A tyrosine on a loop is the landmark of this site on a BLUF domain-containing protein from Flavobacteriaceae. The rest of the site includes strands bearing both polar and aliphatic side chains, and a largely hydrophobic C-terminal tail.

Target sequence: MTYTICYVSSASRELENNELENLFYEVQTNNDDADITGVLLYYYGNFLQVLEGEKDILLDLFESIKKDKRHKNIITIFNKQNEHRIFEGYKSGFSIVKTKSDLKNLKEYLNKTKDTTPFSTSVLGLLEPFLI

Starting design, a 68-residue minibinder: SKDWLFKLFPDKGIAKFLYTLNTLEDYKAFLNIFNNTLKNMKDDPKARKYFKRMKKATKIVIKILEAQ

That tyrosine is the target's Tyr44. The binder's helix 3 runs across the strands toward it, while helices 2 and 4 meet the region around target Pro129. All the structures and binding effects described here come from computational prediction, and none from measurement at the bench. Changes always refer to the binder, and each trial is made on the running best and compared with it.

## Trial 1: F30W

F30W is predicted to be tolerated, with no clear gain or loss. In helix 3, the binder's Phe30 rests against target Val8 and Leu126. Tryptophan keeps Val8 but trades Leu126 for target Phe130, which binder Phe51 stops touching. The larger ring seems only to redistribute the packing, and the start remains the running best.

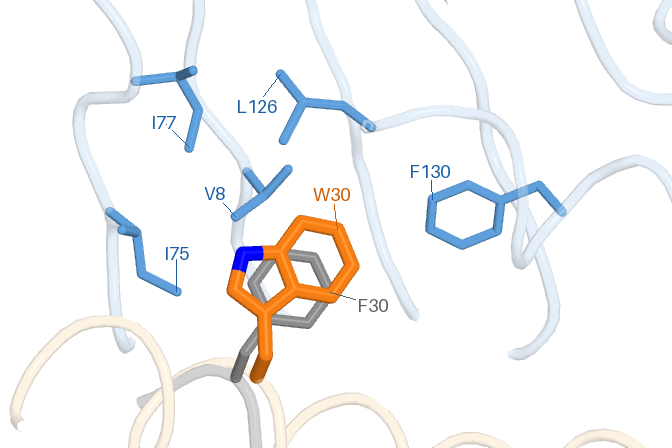
F30W beside target Val8, Leu126 and Phe130, with the old side chain in gray, the new one in orange and target residues in blue. Each close-up shows one of several predicted models, with close polar atoms joined by dashes; the discussion ignores those that don't recur across predictions.

## Trial 2: I33R

I33R is predicted to weaken binding. Binder Ile33, in helix 3, lies against target Ser9 and Asn46. Arginine adds hydrogen bonds to target Ser10, Asn46 and the backbones of Ser9 and Asn73, but the binder's Asn36 and Asn40 lose their own hydrogen bonds to the target. The long, charged side chain may be making room at its neighbors' expense.

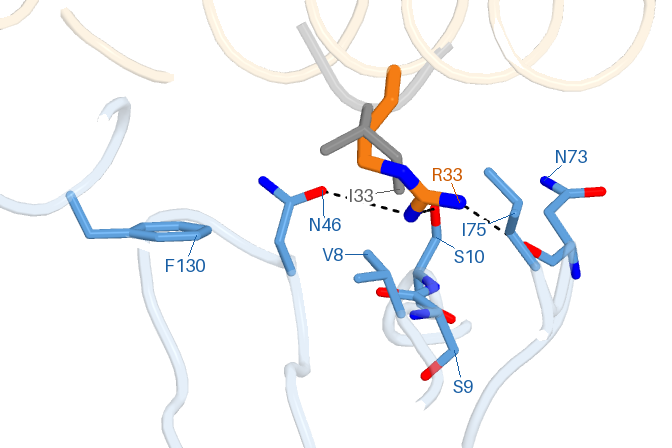
I33R with target Ser9, Ser10, Asn46 and Asn73.

## Trial 3: I33H + N36S

With I33H + N36S, predicted affinity is lower. The binder's His33 hydrogen-bonds to target Ser10, Asn46 and the Asn73 backbone. One turn along the helix, the shorter Ser36 makes no lasting contact, whereas Asn36 bonds to target Asn46 and the Gly45 backbone. Either change could be responsible, and neither is kept.

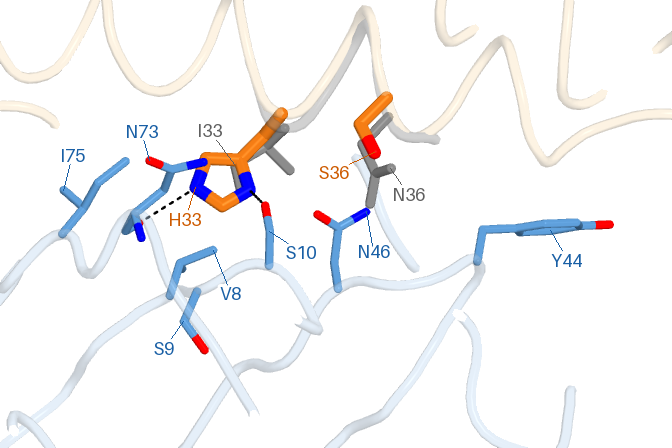
I33H + N36S with target Ser10, Tyr44, Asn46 and Asn73.

## Trial 4: A29K + N40V

A29K + N40V is computed to be favorable and becomes the running best. Both positions are in the binder's helix 3. Lys29 keeps alanine's contact with target Ile75 and reaches far enough to hydrogen-bond to the backbone of target Ile74. Val40 gives up a bond to the backbone of target Tyr44 but still leans on that residue, now with a nonpolar side chain. This trial alone cannot divide the credit.

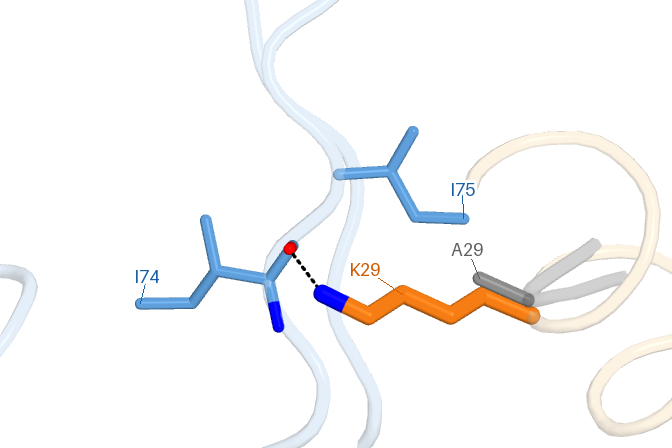
A29K next to target Ile74 and Ile75.

## Trial 5: M41I

M41I is predicted to be severely damaging. From the loop after helix 3, binder Met41 touches both Tyr43 and Tyr44 of the target, while isoleucine reaches only Tyr44. More distant contacts also go, including that of binder Phe17 with target Leu126. Methionine's length and flexibility probably let it fit against the tyrosines in a way that a shorter, branched residue cannot.

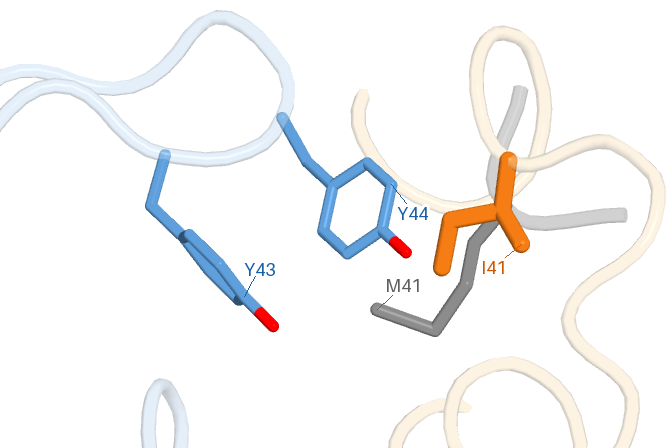
M41I beside target Tyr43 and Tyr44.

## Trial 6: Y50H

The modelled interaction gets stronger with Y50H, which is carried forward. Binder Tyr50, in helix 4, sits against target Pro129. Histidine preserves that contact and adds a hydrogen bond to the backbone of target Glu128, plausibly because the smaller ring places a polar atom at a suitable distance. The gain comes even though binder Asp11 now lies near the similarly charged Glu128.

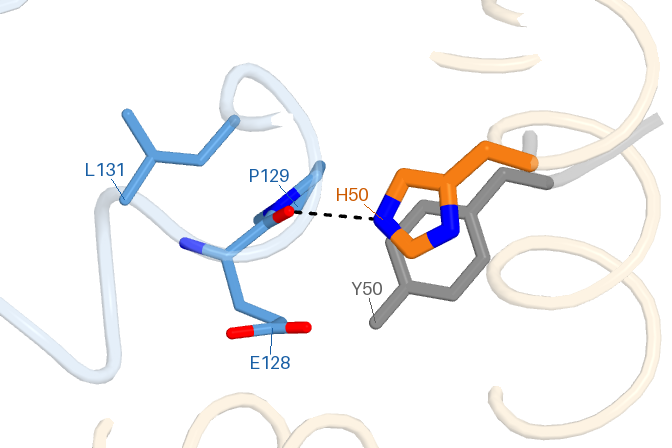
Y50H with target Glu128, Pro129 and Leu131.

## Trial 7: V40N

V40N, a return to the starting residue, is computed to be unfavorable. Asparagine recovers its hydrogen bond to the backbone of target Tyr44, and binder Ile33 gains packing on the strands, yet Val40 is still preferred. Valine therefore helps in its own right in this background. Nonpolar contact with the tyrosine may be worth more than a bond that requires stripping water from an amide.

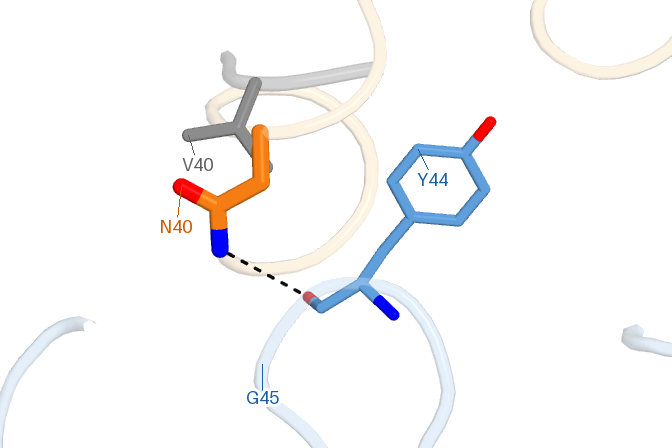
V40N beside target Tyr44 and Gly45.

## Trial 8: A47K

A47K is predicted to be advantageous and joins the running best. Binder Ala47, in helix 4, only grazes target Tyr43 and Ile132. Lysine lies along target Tyr44 and Leu131 and hydrogen-bonds to Tyr44, linking the loop and the tail. That apparently outweighs its closeness to the positive charge of target Lys100 and the loss of that residue's salt bridge with binder Asp44.

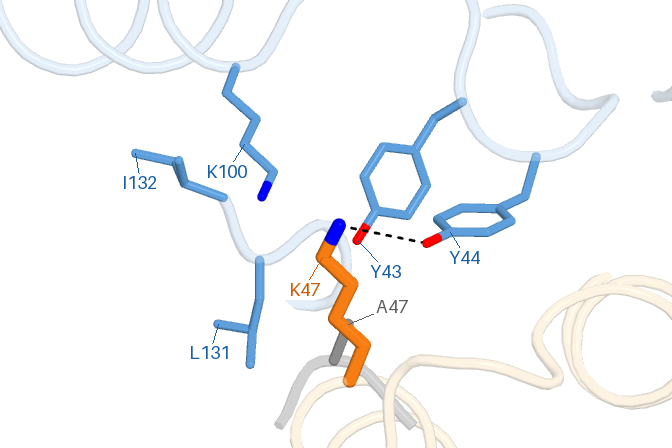
A47K among target Tyr43, Tyr44, Lys100, Leu131 and Ile132.

## Trial 9: T37I

Predicted affinity drops with T37I. In helix 3, binder Thr37 contacts target Tyr44 and hydrogen-bonds to target Asn46. Isoleucine adds contact with target Tyr43 but has no hydroxyl to make the bond, and binder Lys47 loses its hold on target Tyr44 and Leu131. Both the small size and the polarity of threonine may matter here.

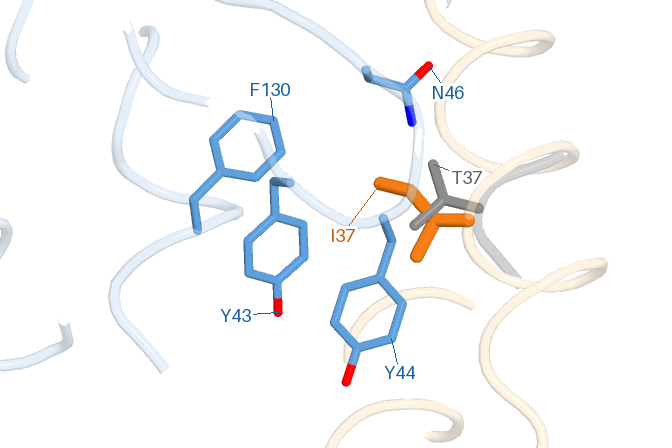
T37I with target Tyr43, Tyr44, Asn46 and Phe130.

## Trial 10: I33M

I33M makes the modelled interaction weaker. In the running best, binder Ile33 only brushes target Val8, Ser10, Asn46 and Ile75. Methionine settles against Asn46, but binder Thr20, Val40 and Lys47 lose contact with target Leu126, Tyr44 and Leu131, respectively. A closer fit at this spot seems to disturb how the rest of the binder sits.

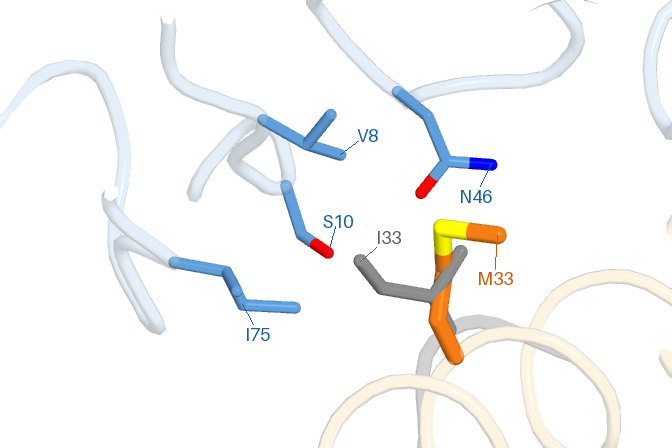
I33M with target Val8, Ser10, Asn46 and Ile75.

## Trial 11: T20M

T20M is computed to be strongly unfavorable. Binder Thr20, in helix 2, nestles against target Gly125 and Leu126. Methionine keeps Leu126 and extends to target Ile77, Phe78 and Ser122, while binder Lys47 comes away from target Tyr44 and Leu131. A glycine lets a neighboring helix approach closely, so a long side chain here may shift the binder.

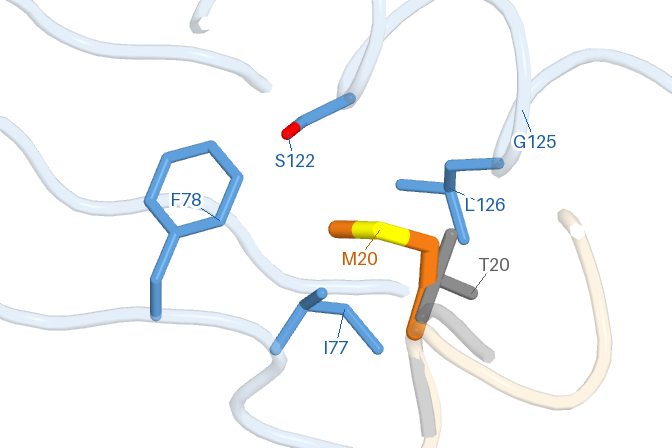
T20M among target Ile77, Phe78, Ser122, Gly125 and Leu126.

## Trial 12: I33Q

I33Q is predicted to weaken binding greatly. Where isoleucine makes only glancing contact, glutamine hydrogen-bonds to target Ser10, Asn46 and the Gly45 backbone. Meanwhile, binder Met41 loses target Tyr43 and binder Lys47 loses target Tyr44. As with arginine, new bonds at this position coincide with losses around the tyrosines, which may matter more.

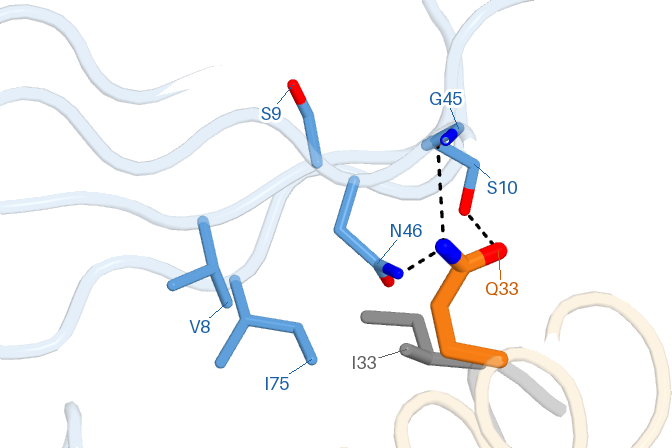
I33Q with target Ser10, Gly45 and Asn46.

## Trial 13: T37I + H50Y

Predicted affinity is much lower for T37I + H50Y. Binder Ile37 again lacks the bond to target Asn46, and the contacts of binder Lys47 with target Tyr44 and Leu131 again disappear. Binder Tyr50 touches target Pro129 and Ile132 but gives up histidine's bond to the Glu128 backbone and its contact with Leu131. The pair fares worse than T37I alone, consistent with the earlier preference for His50.

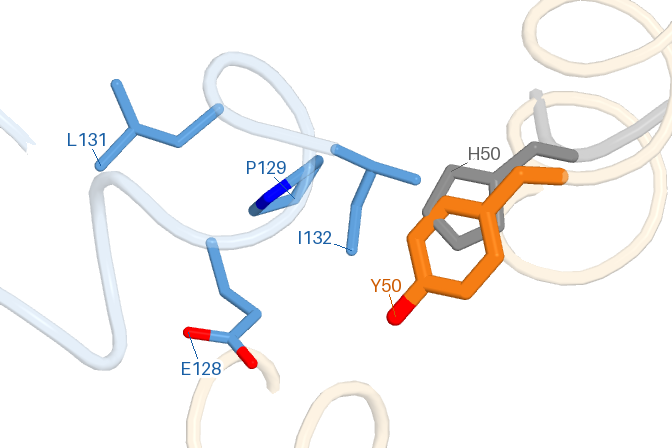
H50Y beside target Glu128, Pro129, Leu131 and Ile132.

## Trial 14: M54E

M54E is predicted to be damaging. Binder Met54, in helix 4, lies against target Glu128 and Pro129. Glutamate keeps the proline contact but brings a negative charge close to Glu128, so repulsion is a likely cause. Packing also suffers elsewhere, including between binder Phe17 and target Leu126.

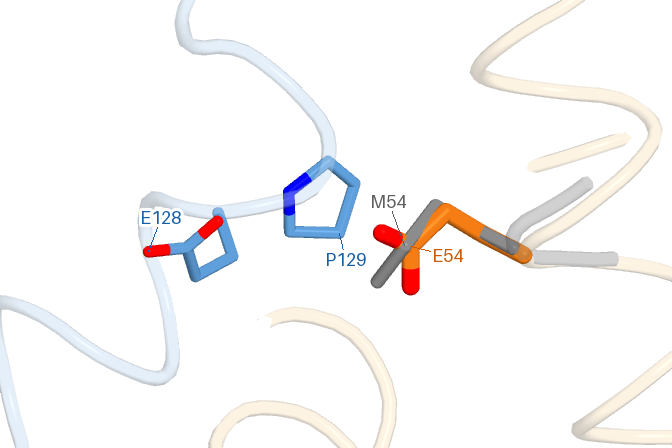
M54E next to target Glu128 and Pro129.

## Trial 15: I33Y

The modelled interaction gets far weaker with I33Y. Tyrosine replaces isoleucine's light touch with packing against target Asn46 and Phe130. In turn, binder Phe51 loses Phe130, and binder Thr20 loses target Leu126. The bulky ring may compete for a surface that helix 4 already covers.

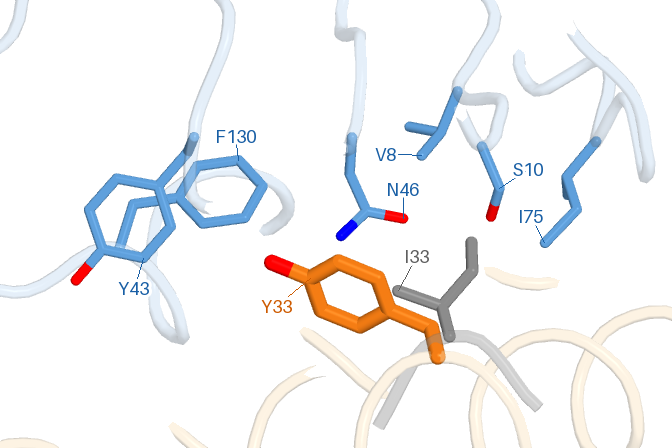
I33Y with target Val8, Tyr43, Asn46 and Phe130.

## Trial 16: K29F

K29F is computed to be highly unfavorable. Phenylalanine keeps target Ile75 and spreads onto target Val8, Ser9 and Asn73, but it cannot make lysine's hydrogen bond to the Ile74 backbone. Binder Thr37 also loses its bond to target Asn46, and binder Met41 slips off target Tyr43. The cost could come from the missing bond, the added bulk or both.

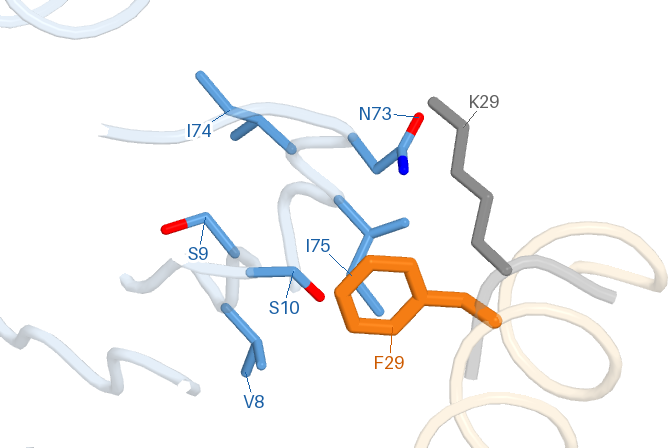
K29F among target Val8, Ser9, Asn73, Ile74 and Ile75.

## Trial 17: D3E + F17W

D3E + F17W is predicted to weaken binding sharply. Binder position 3, in helix 1, has no stable target contact with either side chain. In helix 2, binder Phe17 covers target Leu126, Glu128 and Pro129, and tryptophan drops Glu128. Binder Lys47 and His50 both lose target Leu131. The larger ring is the likelier cause, though it is not tested alone.

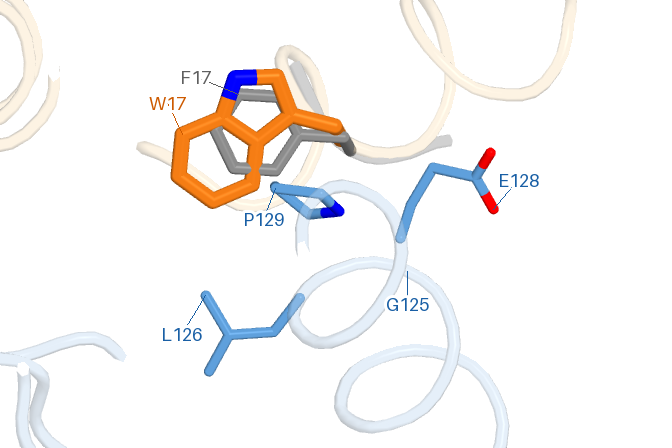
F17W with target Gly125, Leu126, Glu128 and Pro129.

## Trial 18: L21I + T37E

With L21I + T37E, predicted affinity is far lower. The binder's loop residue Leu21 skims target Ile75 and Ile77, whereas isoleucine makes no lasting contact. Binder Glu37 retains threonine's contact with target Tyr44 and its bond to target Asn46, although binder Phe17, Thr20 and Val40 each lose some packing. Partly burying a charge may be costly, but the contacts do not reveal which change is responsible.

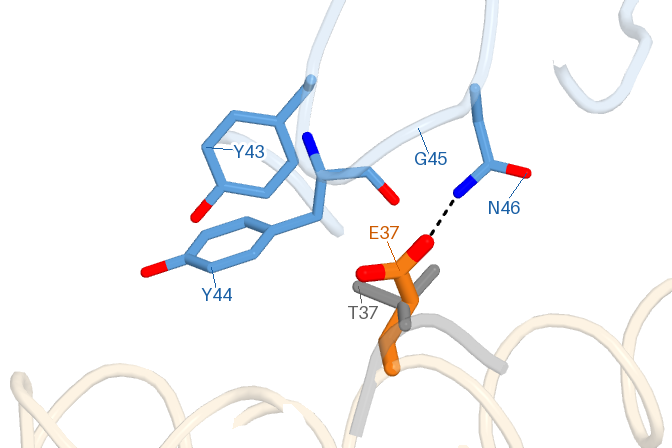
T37E beside target Tyr43, Tyr44, Gly45 and Asn46.

## What this target wants from a binder

The overall best is the design from trial 8, carrying A29K + N40V + A47K + Y50H. Its predicted binding is much stronger than that of the start, and its interface is modelled with confidence.

Final sequence: SKDWLFKLFPDKGIAKFLYTLNTLEDYKKFLNIFNNTLKVMKDDPKKRKHFKRMKKATKIVIKILEAQ

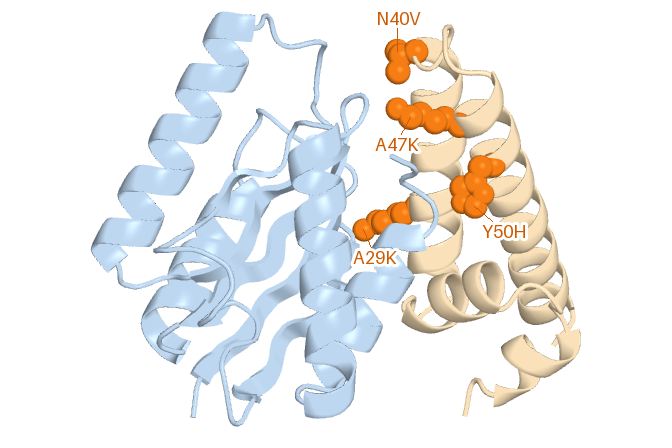
The whole final complex, with the target in pale blue, the binder in pale orange and the side chains that differ from the start as orange spheres.

Around the target's Tyr43 and Tyr44, the predictions favor a nonpolar Val40, a flexible Met41 and a Lys47 long enough to span from Tyr44 to target Leu131. Beside them, binder Thr37 supplies a small polar partner for target Asn46. Many of the unfavorable variants lose contacts in this cluster, even when the change lies elsewhere.

Along the target's C-terminal stretch, they favor a small Thr20 against target Gly125, a His50 that bonds to the backbone of target Glu128, and an uncharged Met54. The binder's Phe17, Phe34 and Phe51 provide aromatic packing around target Pro129, though none is varied on its own.

Over the strands, the predictions prefer lysine to phenylalanine at binder position 29 and accept either phenylalanine or tryptophan at 30. At 33 they favor the compact isoleucine over every replacement tried, despite its light contact in the final design.

They argue against a negative charge near target Glu128, longer or bulkier side chains at binder positions 20, 33 and 37, and new local contacts that come at the expense of the rest of the interface.